# Interface replacements in a nanobody directed at a bacterial HNH endonuclease motif protein

The nanobody covers a largely nonpolar surface of its target, a bacterial HNH endonuclease signature motif containing protein. One part of this surface is a helical segment running into a loop with an exposed phenylalanine. The other is a helix bearing leucines and glutamates, followed by a short tail. All structures and binding outcomes described here are computed, and none comes from an experiment.

Target sequence: MSKTYISVALRREVCERAKNRCEYCLIPDVATFAPHEIDHIIAEKHGGQTELENLALSCSLCNKHKGSDLASVDPETGKIAPLYHPRQDLWHEHFCLSGAEFVPLTPIGRVTIRLLRLNRPDRVEERQLLLQSGAIE

Starting nanobody sequence: EVQLVESGGGLVQPGGSLRLSCAASGFKIVIYAMSWVRQAPGKGLEWIGRIILLGLTDYNPSLKSLVTISRDNSKNTLYLQMNSLRAEDTATYYCARSITPRIWDFDIWGQGTTVTVSS

Modelled complex:
Amino acid sequence: MSKTYISVALRREVCERAKNRCEYCLIPDVATFAPHEIDHIIAEKHGGQTELENLALSCSLCNKHKGSDLASVDPETGKIAPLYHPRQDLWHEHFCLSGAEFVPLTPIGRVTIRLLRLNRPDRVEERQLLLQSGAIE
Amino acid sequence: EVQLVESGGGLVQPGGSLRLSCAASGFKIVIYAMSWVRQAPGKGLEWIGRIILLGLTDYNPSLKSLVTISRDNSKNTLYLQMNSLRAEDTATYYCARSITPRIWDFDIWGQGTTVTVSS
Repeated sequence: MSKTYISVALRREVCERAKNRCEYCLIPDVATFAPHEIDHIIAEKHGGQTELENLALSCSLCNKHKGSDLASVDPETGKIAPLYHPRQDLWHEHFCLSGAEFVPLTPIGRVTIRLLRLNRPDRVEERQLLLQSGAIE
Repeated sequence: EVQLVESGGGLVQPGGSLRLSCAASGFKIVIYAMSWVRQAPGKGLEWIGRIILLGLTDYNPSLKSLVTISRDNSKNTLYLQMNSLRAEDTATYYCARSITPRIWDFDIWGQGTTVTVSS
């Protein structure tokens, strides 16, 4: 867990920017028991700064699976690819939906889906309900 | 408009059971944390429990054995089943919609339904 204080104002700005949704798996914070967390996209141990350009709103599960990782091995190519970066990458360039499953479009998409376990059955079931209700698109 | 309407309150004898209903309109309850809260005469608010996206529930530990929260997404209706009622369960019962994962962050409340447990 980060020891760096994040001001109320900064926290509010991150949440508002994210529309209170996890910026990796899209789940709204009201749909979970655990509050969403502020994620250092590049972890502080890797030199990441506490600033809007390096912060994202993340559900506790995505935050746990990501940890301090910046990249992973792409199972398709065998090469290292970076994880999706909510501030620098465009979501639709790396992912699309097939039903309620995320489908990767790039090596970034593949490593992110795998490492964060975005298509775990319970997550797909949650996403299906959110899609049916119109809470996400 | 967004609205919550409770029903099913009334007079019940000690040891009895009641099921309260909360009909929601203007939004879909499935995507929100929905809570039941009660207020006994002359007392503060007491949170009973809540239900979230996959039907998972979280209860006030002191009431857990007496209550069950459920919902019917097709009817957009929340339920509170109460069993083994005692005089101290006499209260006005409200349903509420949460705006955050925190228990007491409610933006929409119903008008409440009154339950009286009388020996």

Residues are numbered sequentially along each chain, without an antibody numbering scheme. Each mutant is made from and compared with the current lead, initially the starting nanobody.

## CDR2 and its neighbors at the target helices

L53F replaces CDR2 Leu53, which rests against target Ala31, Glu126, Leu129 and Leu130. Applied to this nanobody, it is predicted to yield a looser binder, and it is set aside. The mutant has no reliable modelled placement, possibly because a rigid aromatic ring is too bulky for this site.

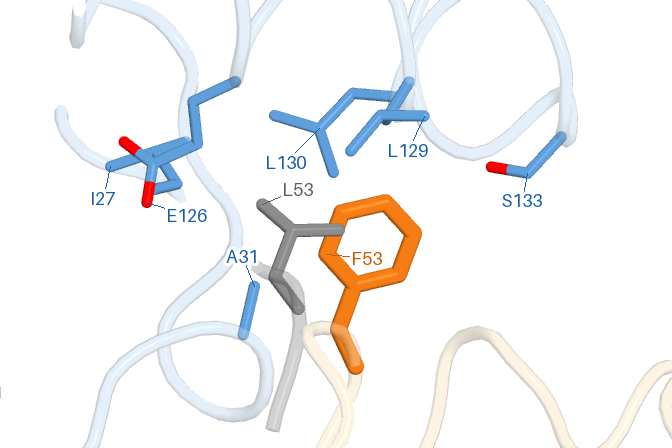
L53F is shown near target Ala31, Glu126, Leu129 and Leu130, with the old side chain in gray, the new one in orange and target residues in blue. Here and below, any dashes link polar atoms that lie close in one sampled model; some don't hold up in repeat predictions, and the text doesn't count them.

Y32F/T100N alters CDR1 Tyr32 and CDR3 Thr100, both of which only graze target Val30. For this mutant, we expect weaker binding than the current lead's, and neither replacement is kept. Its bound position is uncertain, and such marginal contacts neither explain the loss nor assign it to one replacement.

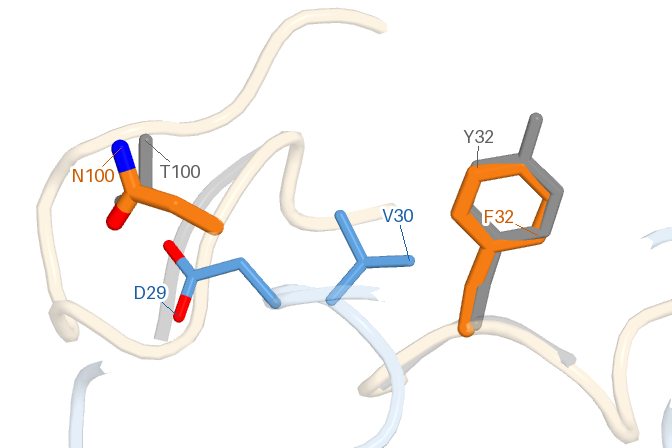
Y32F/T100N is shown with target Asp29 and Val30.

L54R replaces CDR2 Leu54, which lies against target Glu125 and Glu126. Judged against the current lead, the mutant's predicted hold on the target is looser, so leucine stays. No well-defined complex emerges. Despite the nearby acidic residues, this position may need nonpolar packing more than a long, charged side chain.

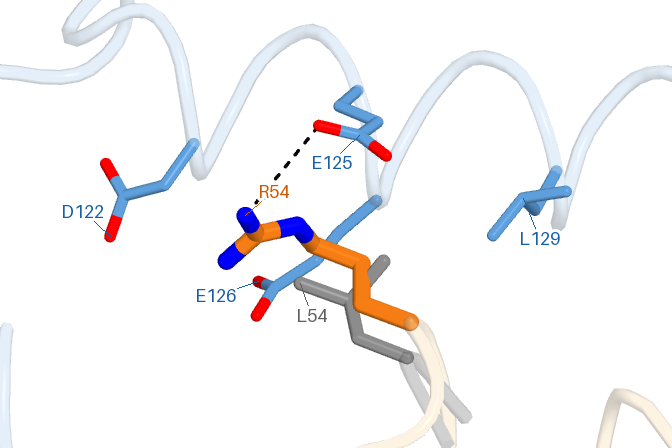
L54R is shown with target Asp122, Glu125, Glu126 and Leu129.

L53A/L56Y changes two CDR2 leucines: Leu53, which meets target Ala31, Glu126, Leu129 and Leu130, and Leu56, which meets target Phe33. The nanobody bearing both replacements is predicted to stick to the target better, and it becomes the current lead. Ala53 contacts target Val30 and forms a backbone-to-backbone hydrogen bond with it, while Tyr56 keeps the Phe33 contact.

The surrounding interface also shifts. Nanobody Val30, Ala33 and Leu54 gain packing against target Ser133, Val30 and Ala31, respectively, while nanobody Lys28, Ile31 and Leu54 lose target Ser133, Leu130 and Glu125. Alanine plausibly lets the backbones approach, and tyrosine may suit its aromatic neighbor, but their contributions cannot be separated.

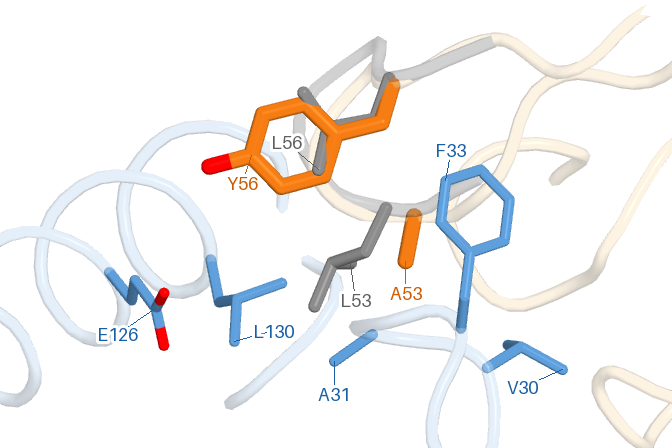
L53A/L56Y is shown with target Val30, Ala31, Phe33, Glu126 and Leu130, with the earlier nanobody superposed on the new pose.

A53V enlarges the alanine that touches and hydrogen-bonds to target Val30. Its predicted effect is to reduce binding sharply, and Ala53 is retained. The mutant cannot be placed with confidence. Valine branches right beside the main chain, which may obstruct the close approach of the two backbones.

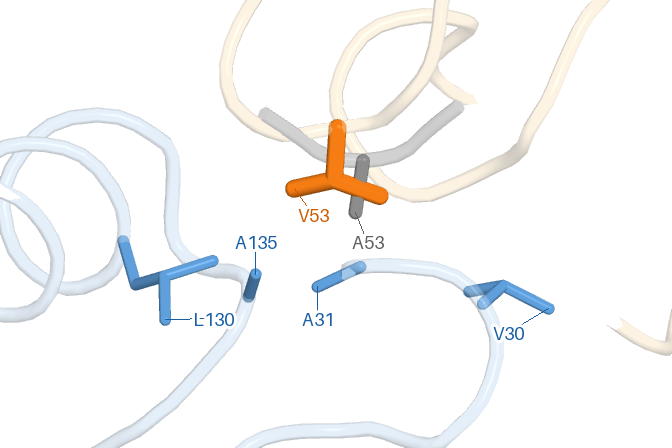
A53V is shown with target Val30, Ala31, Leu130 and Ala135.

## CDR1 and the target tail

I31K replaces CDR1 Ile31, which contacts target Ala135. Applied to the current lead, it yields a much tighter predicted binder and is carried forward. Lys31 preserves the Ala135 contact and adds a salt bridge to target Glu137, while nanobody Ala53 gains contact with target Ala31. Lysine probably suits the site because its methylene groups provide packing while its amine reaches the acidic tail.

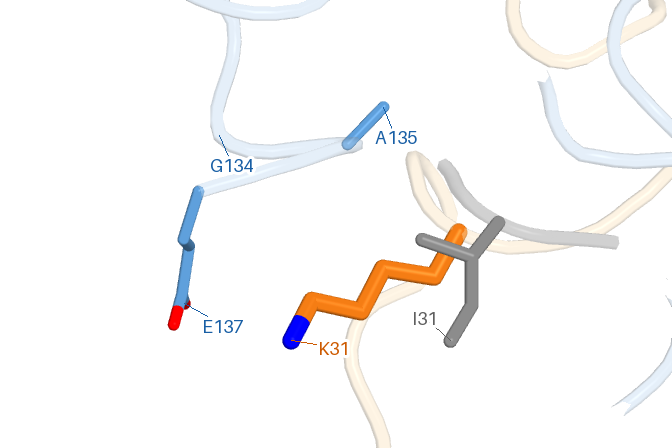
I31K is shown with target Gly134, Ala135 and Glu137.

V30F/S98T changes nanobody Val30, which sits against target Ser133 and Ala135, and CDR3 Ser98, which brushes the target's own Val30. We expect this mutant to bind far more weakly than the current lead, which stands. Phe30 adds contact with target Gly134, and Thr98 remains peripheral. However, nanobody Lys31 loses both its Ala135 contact and its salt bridge, and nanobody Pro101 parts from target Phe33. The larger ring may displace the adjacent lysine, although S98T could also contribute.

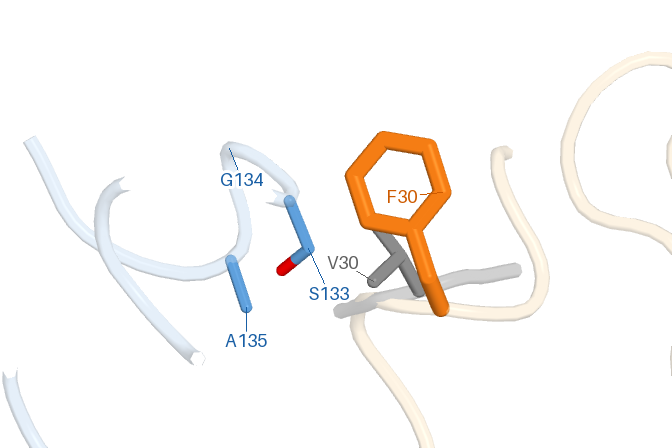
V30F is shown with target Ser133, Gly134 and Ala135.

K31L replaces the lysine that touches target Ala135 and pairs with Glu137. Relative to the current lead, the mutant's modelled hold is far looser, and lysine is kept. Leu31 still reaches Ala135 but cannot form the salt bridge, and nanobody Val30 loses its own Ala135 contact. Since isoleucine and leucine both fare poorly beside lysine, charge appears to be the useful feature.

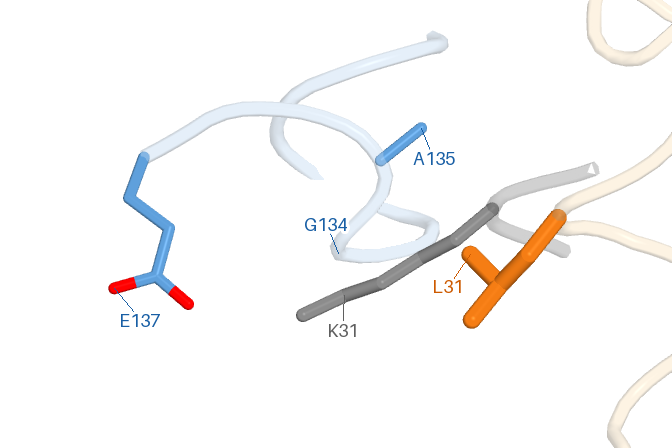
K31L is shown with target Gly134, Ala135 and Glu137.

## The target loop around Phe33

Y56L/D58F alters CDR2 Tyr56 and Asp58, both in contact with target Phe33. The nanobody bearing this pair is predicted to stick far worse than the current lead and is dropped. No dependable binding geometry is obtained. A ring at position 58 apparently does not substitute for one at 56, though either replacement could be responsible.

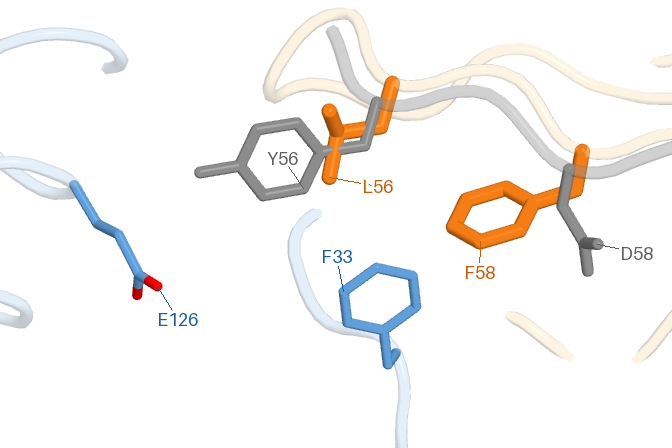
Y56L/D58F is shown with target Phe33 and Glu126.

P101A replaces CDR3 Pro101, which lies against target Asp29, Phe33 and Pro35. Its computed effect is to boost binding, and the mutant becomes the current lead. Ala101 keeps the Asp29 and Pro35 contacts and forms a hydrogen bond to Asp29 through its backbone. Alanine has the amide hydrogen that proline lacks, which likely accounts for the gain.

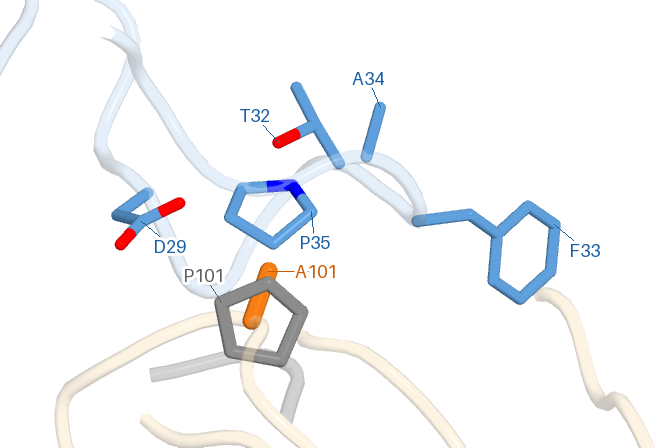
P101A is shown with target Asp29, Phe33 and Pro35.

## Target Val30 and the helical face

Y32N replaces nanobody Tyr32, which makes only glancing contact with target Val30. It yields a much looser predicted binder, so tyrosine remains. Asn32 is similarly peripheral, but nanobody Val30 loses packing against target Ala135, as does Ala101 against target Asp29. The direct contact does not explain the result, and the ring may instead support the shape of the binding loops.

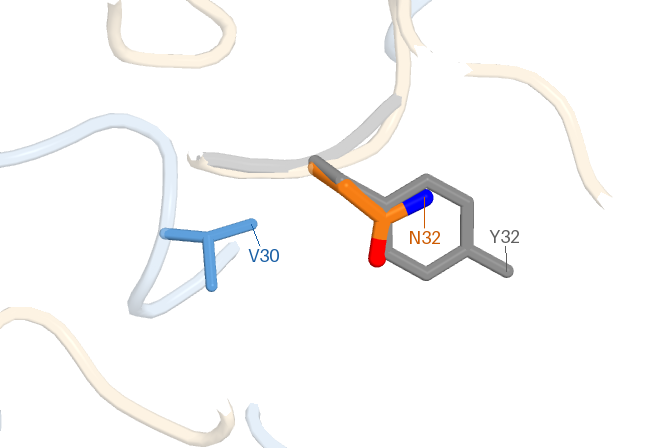
Y32N is shown with target Val30.

L54V shortens nanobody Leu54, which now rests on target Glu126, Leu129 and Leu130. For this mutant, we expect binding on par with the current lead's, and the lead is unchanged. Val54 keeps the same partners, nanobody Tyr56 gains target Glu126 and Leu129, and the Lys31 salt bridge is lost. A smaller aliphatic residue seems acceptable here, with the changes elsewhere perhaps offsetting each other.

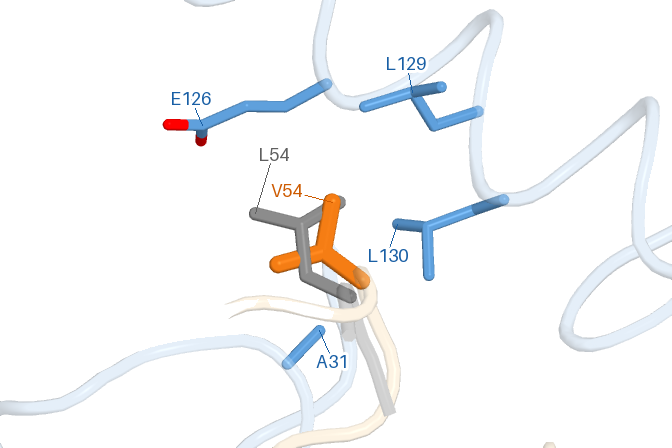
L54V is shown with target Ala31, Glu126, Leu129 and Leu130.

I52F/L54T changes CDR2 Ile52, which contacts target Ala31, Thr32 and Phe33, together with Leu54 on target Glu126, Leu129 and Leu130. Judged against the current lead, the mutant's predicted hold is far looser, and it is discarded. Its placement on the target is unresolved. Crowding by Phe52, a polar hydroxyl against the target leucines, or both could underlie the loss.

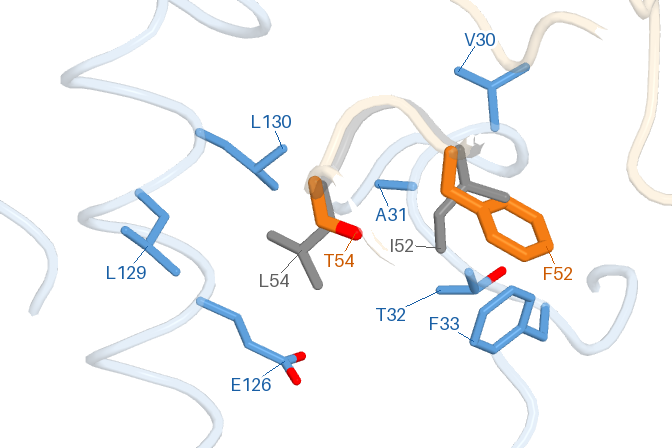
I52F/L54T is superposed on the earlier design's pose, near target Ala31, Thr32, Phe33, Glu126, Leu129 and Leu130.

## CDR3 beside target Asp29 and Pro35

A101L enlarges the alanine that hydrogen-bonds to target Asp29 and touches Pro35. The nanobody bearing it is predicted to stick far worse than the current lead, so Ala101 stays. No trustworthy model of the complex results, which suggests that leucine exceeds the space beside the target loop.

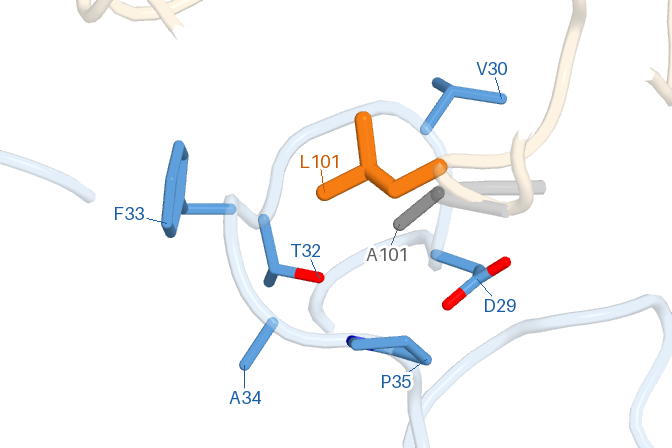
A101L is shown with target Asp29, Phe33, Ala34 and Pro35.

D58P/A101V alters nanobody Asp58, adjacent to target Phe33, and Ala101, adjacent to target Asp29 and Pro35. Its predicted effect is to reduce binding greatly, and the current lead is retained. Val101 keeps the backbone hydrogen bond and adds contacts with target Val30 and Ala34, while nanobody Thr100 gains target Asp29. However, Pro58 scarcely reaches Phe33, and nanobody Arg50 and Ile52 no longer pack against it. Disruption around Phe33 probably outweighs the added contacts, whether proline distorts the nanobody backbone or valine pushes on the target loop.

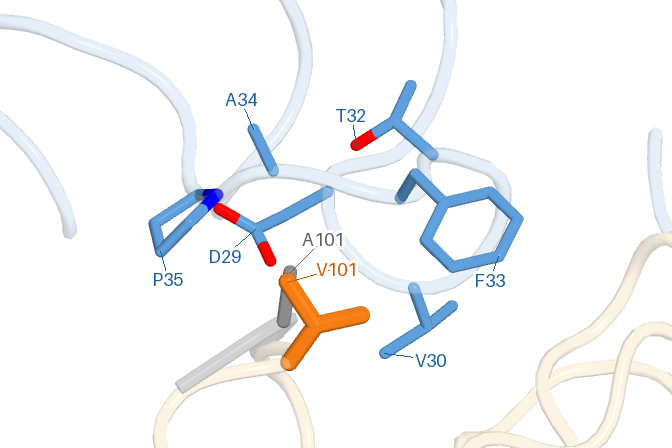
A101V is shown with target Asp29, Val30, Phe33, Ala34 and Pro35.

## The whole interface

The best design of the series carries I31K/L53A/L56Y/P101A. It is predicted to bind far better than the starting nanobody, and its interface is modelled with confidence.

Final nanobody sequence: EVQLVESGGGLVQPGGSLRLSCAASGFKIVKYAMSWVRQAPGKGLEWIGRIIALGYTDYNPSLKSLVTISRDNSKNTLYLQMNSLRAEDTATYYCARSITARIWDFDIWGQGTTVTVSS

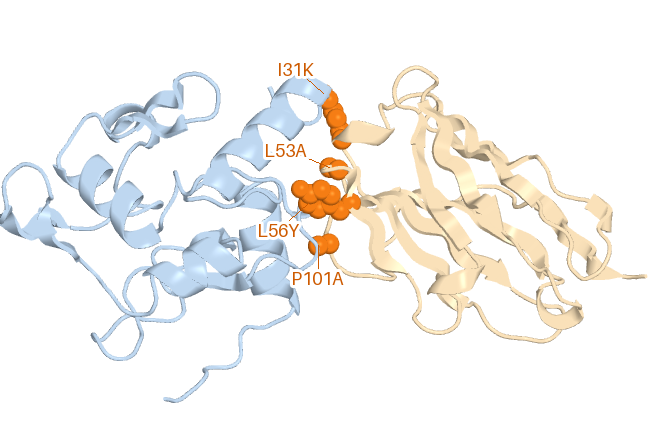
The final complex is shown with the target in pale blue, the nanobody in pale orange and the side chains that differ from the start as orange spheres.

The predictions favor small residues where the nanobody backbone meets the target: alanine at position 53, hydrogen-bonded to target Val30, and alanine at 101, hydrogen-bonded to target Asp29. They also favor lysine at 31, within reach of target Glu137, and an aliphatic leucine or valine at 54, against target Leu129 and Leu130. In the preferred arrangement, nanobody Arg50, Ile52, Tyr56 and Asp58 surround target Phe33, although no mutant isolates their individual roles. Nanobody Tyr32 is best retained despite its slight direct contact.

The predictions disfavor larger or branched side chains at nanobody positions 53 and 101, purely aliphatic residues at 31, and arginine at 54. Phenylalanine at 30, 52 or 58 and proline at 58 also warrant caution, although each appears only alongside another replacement.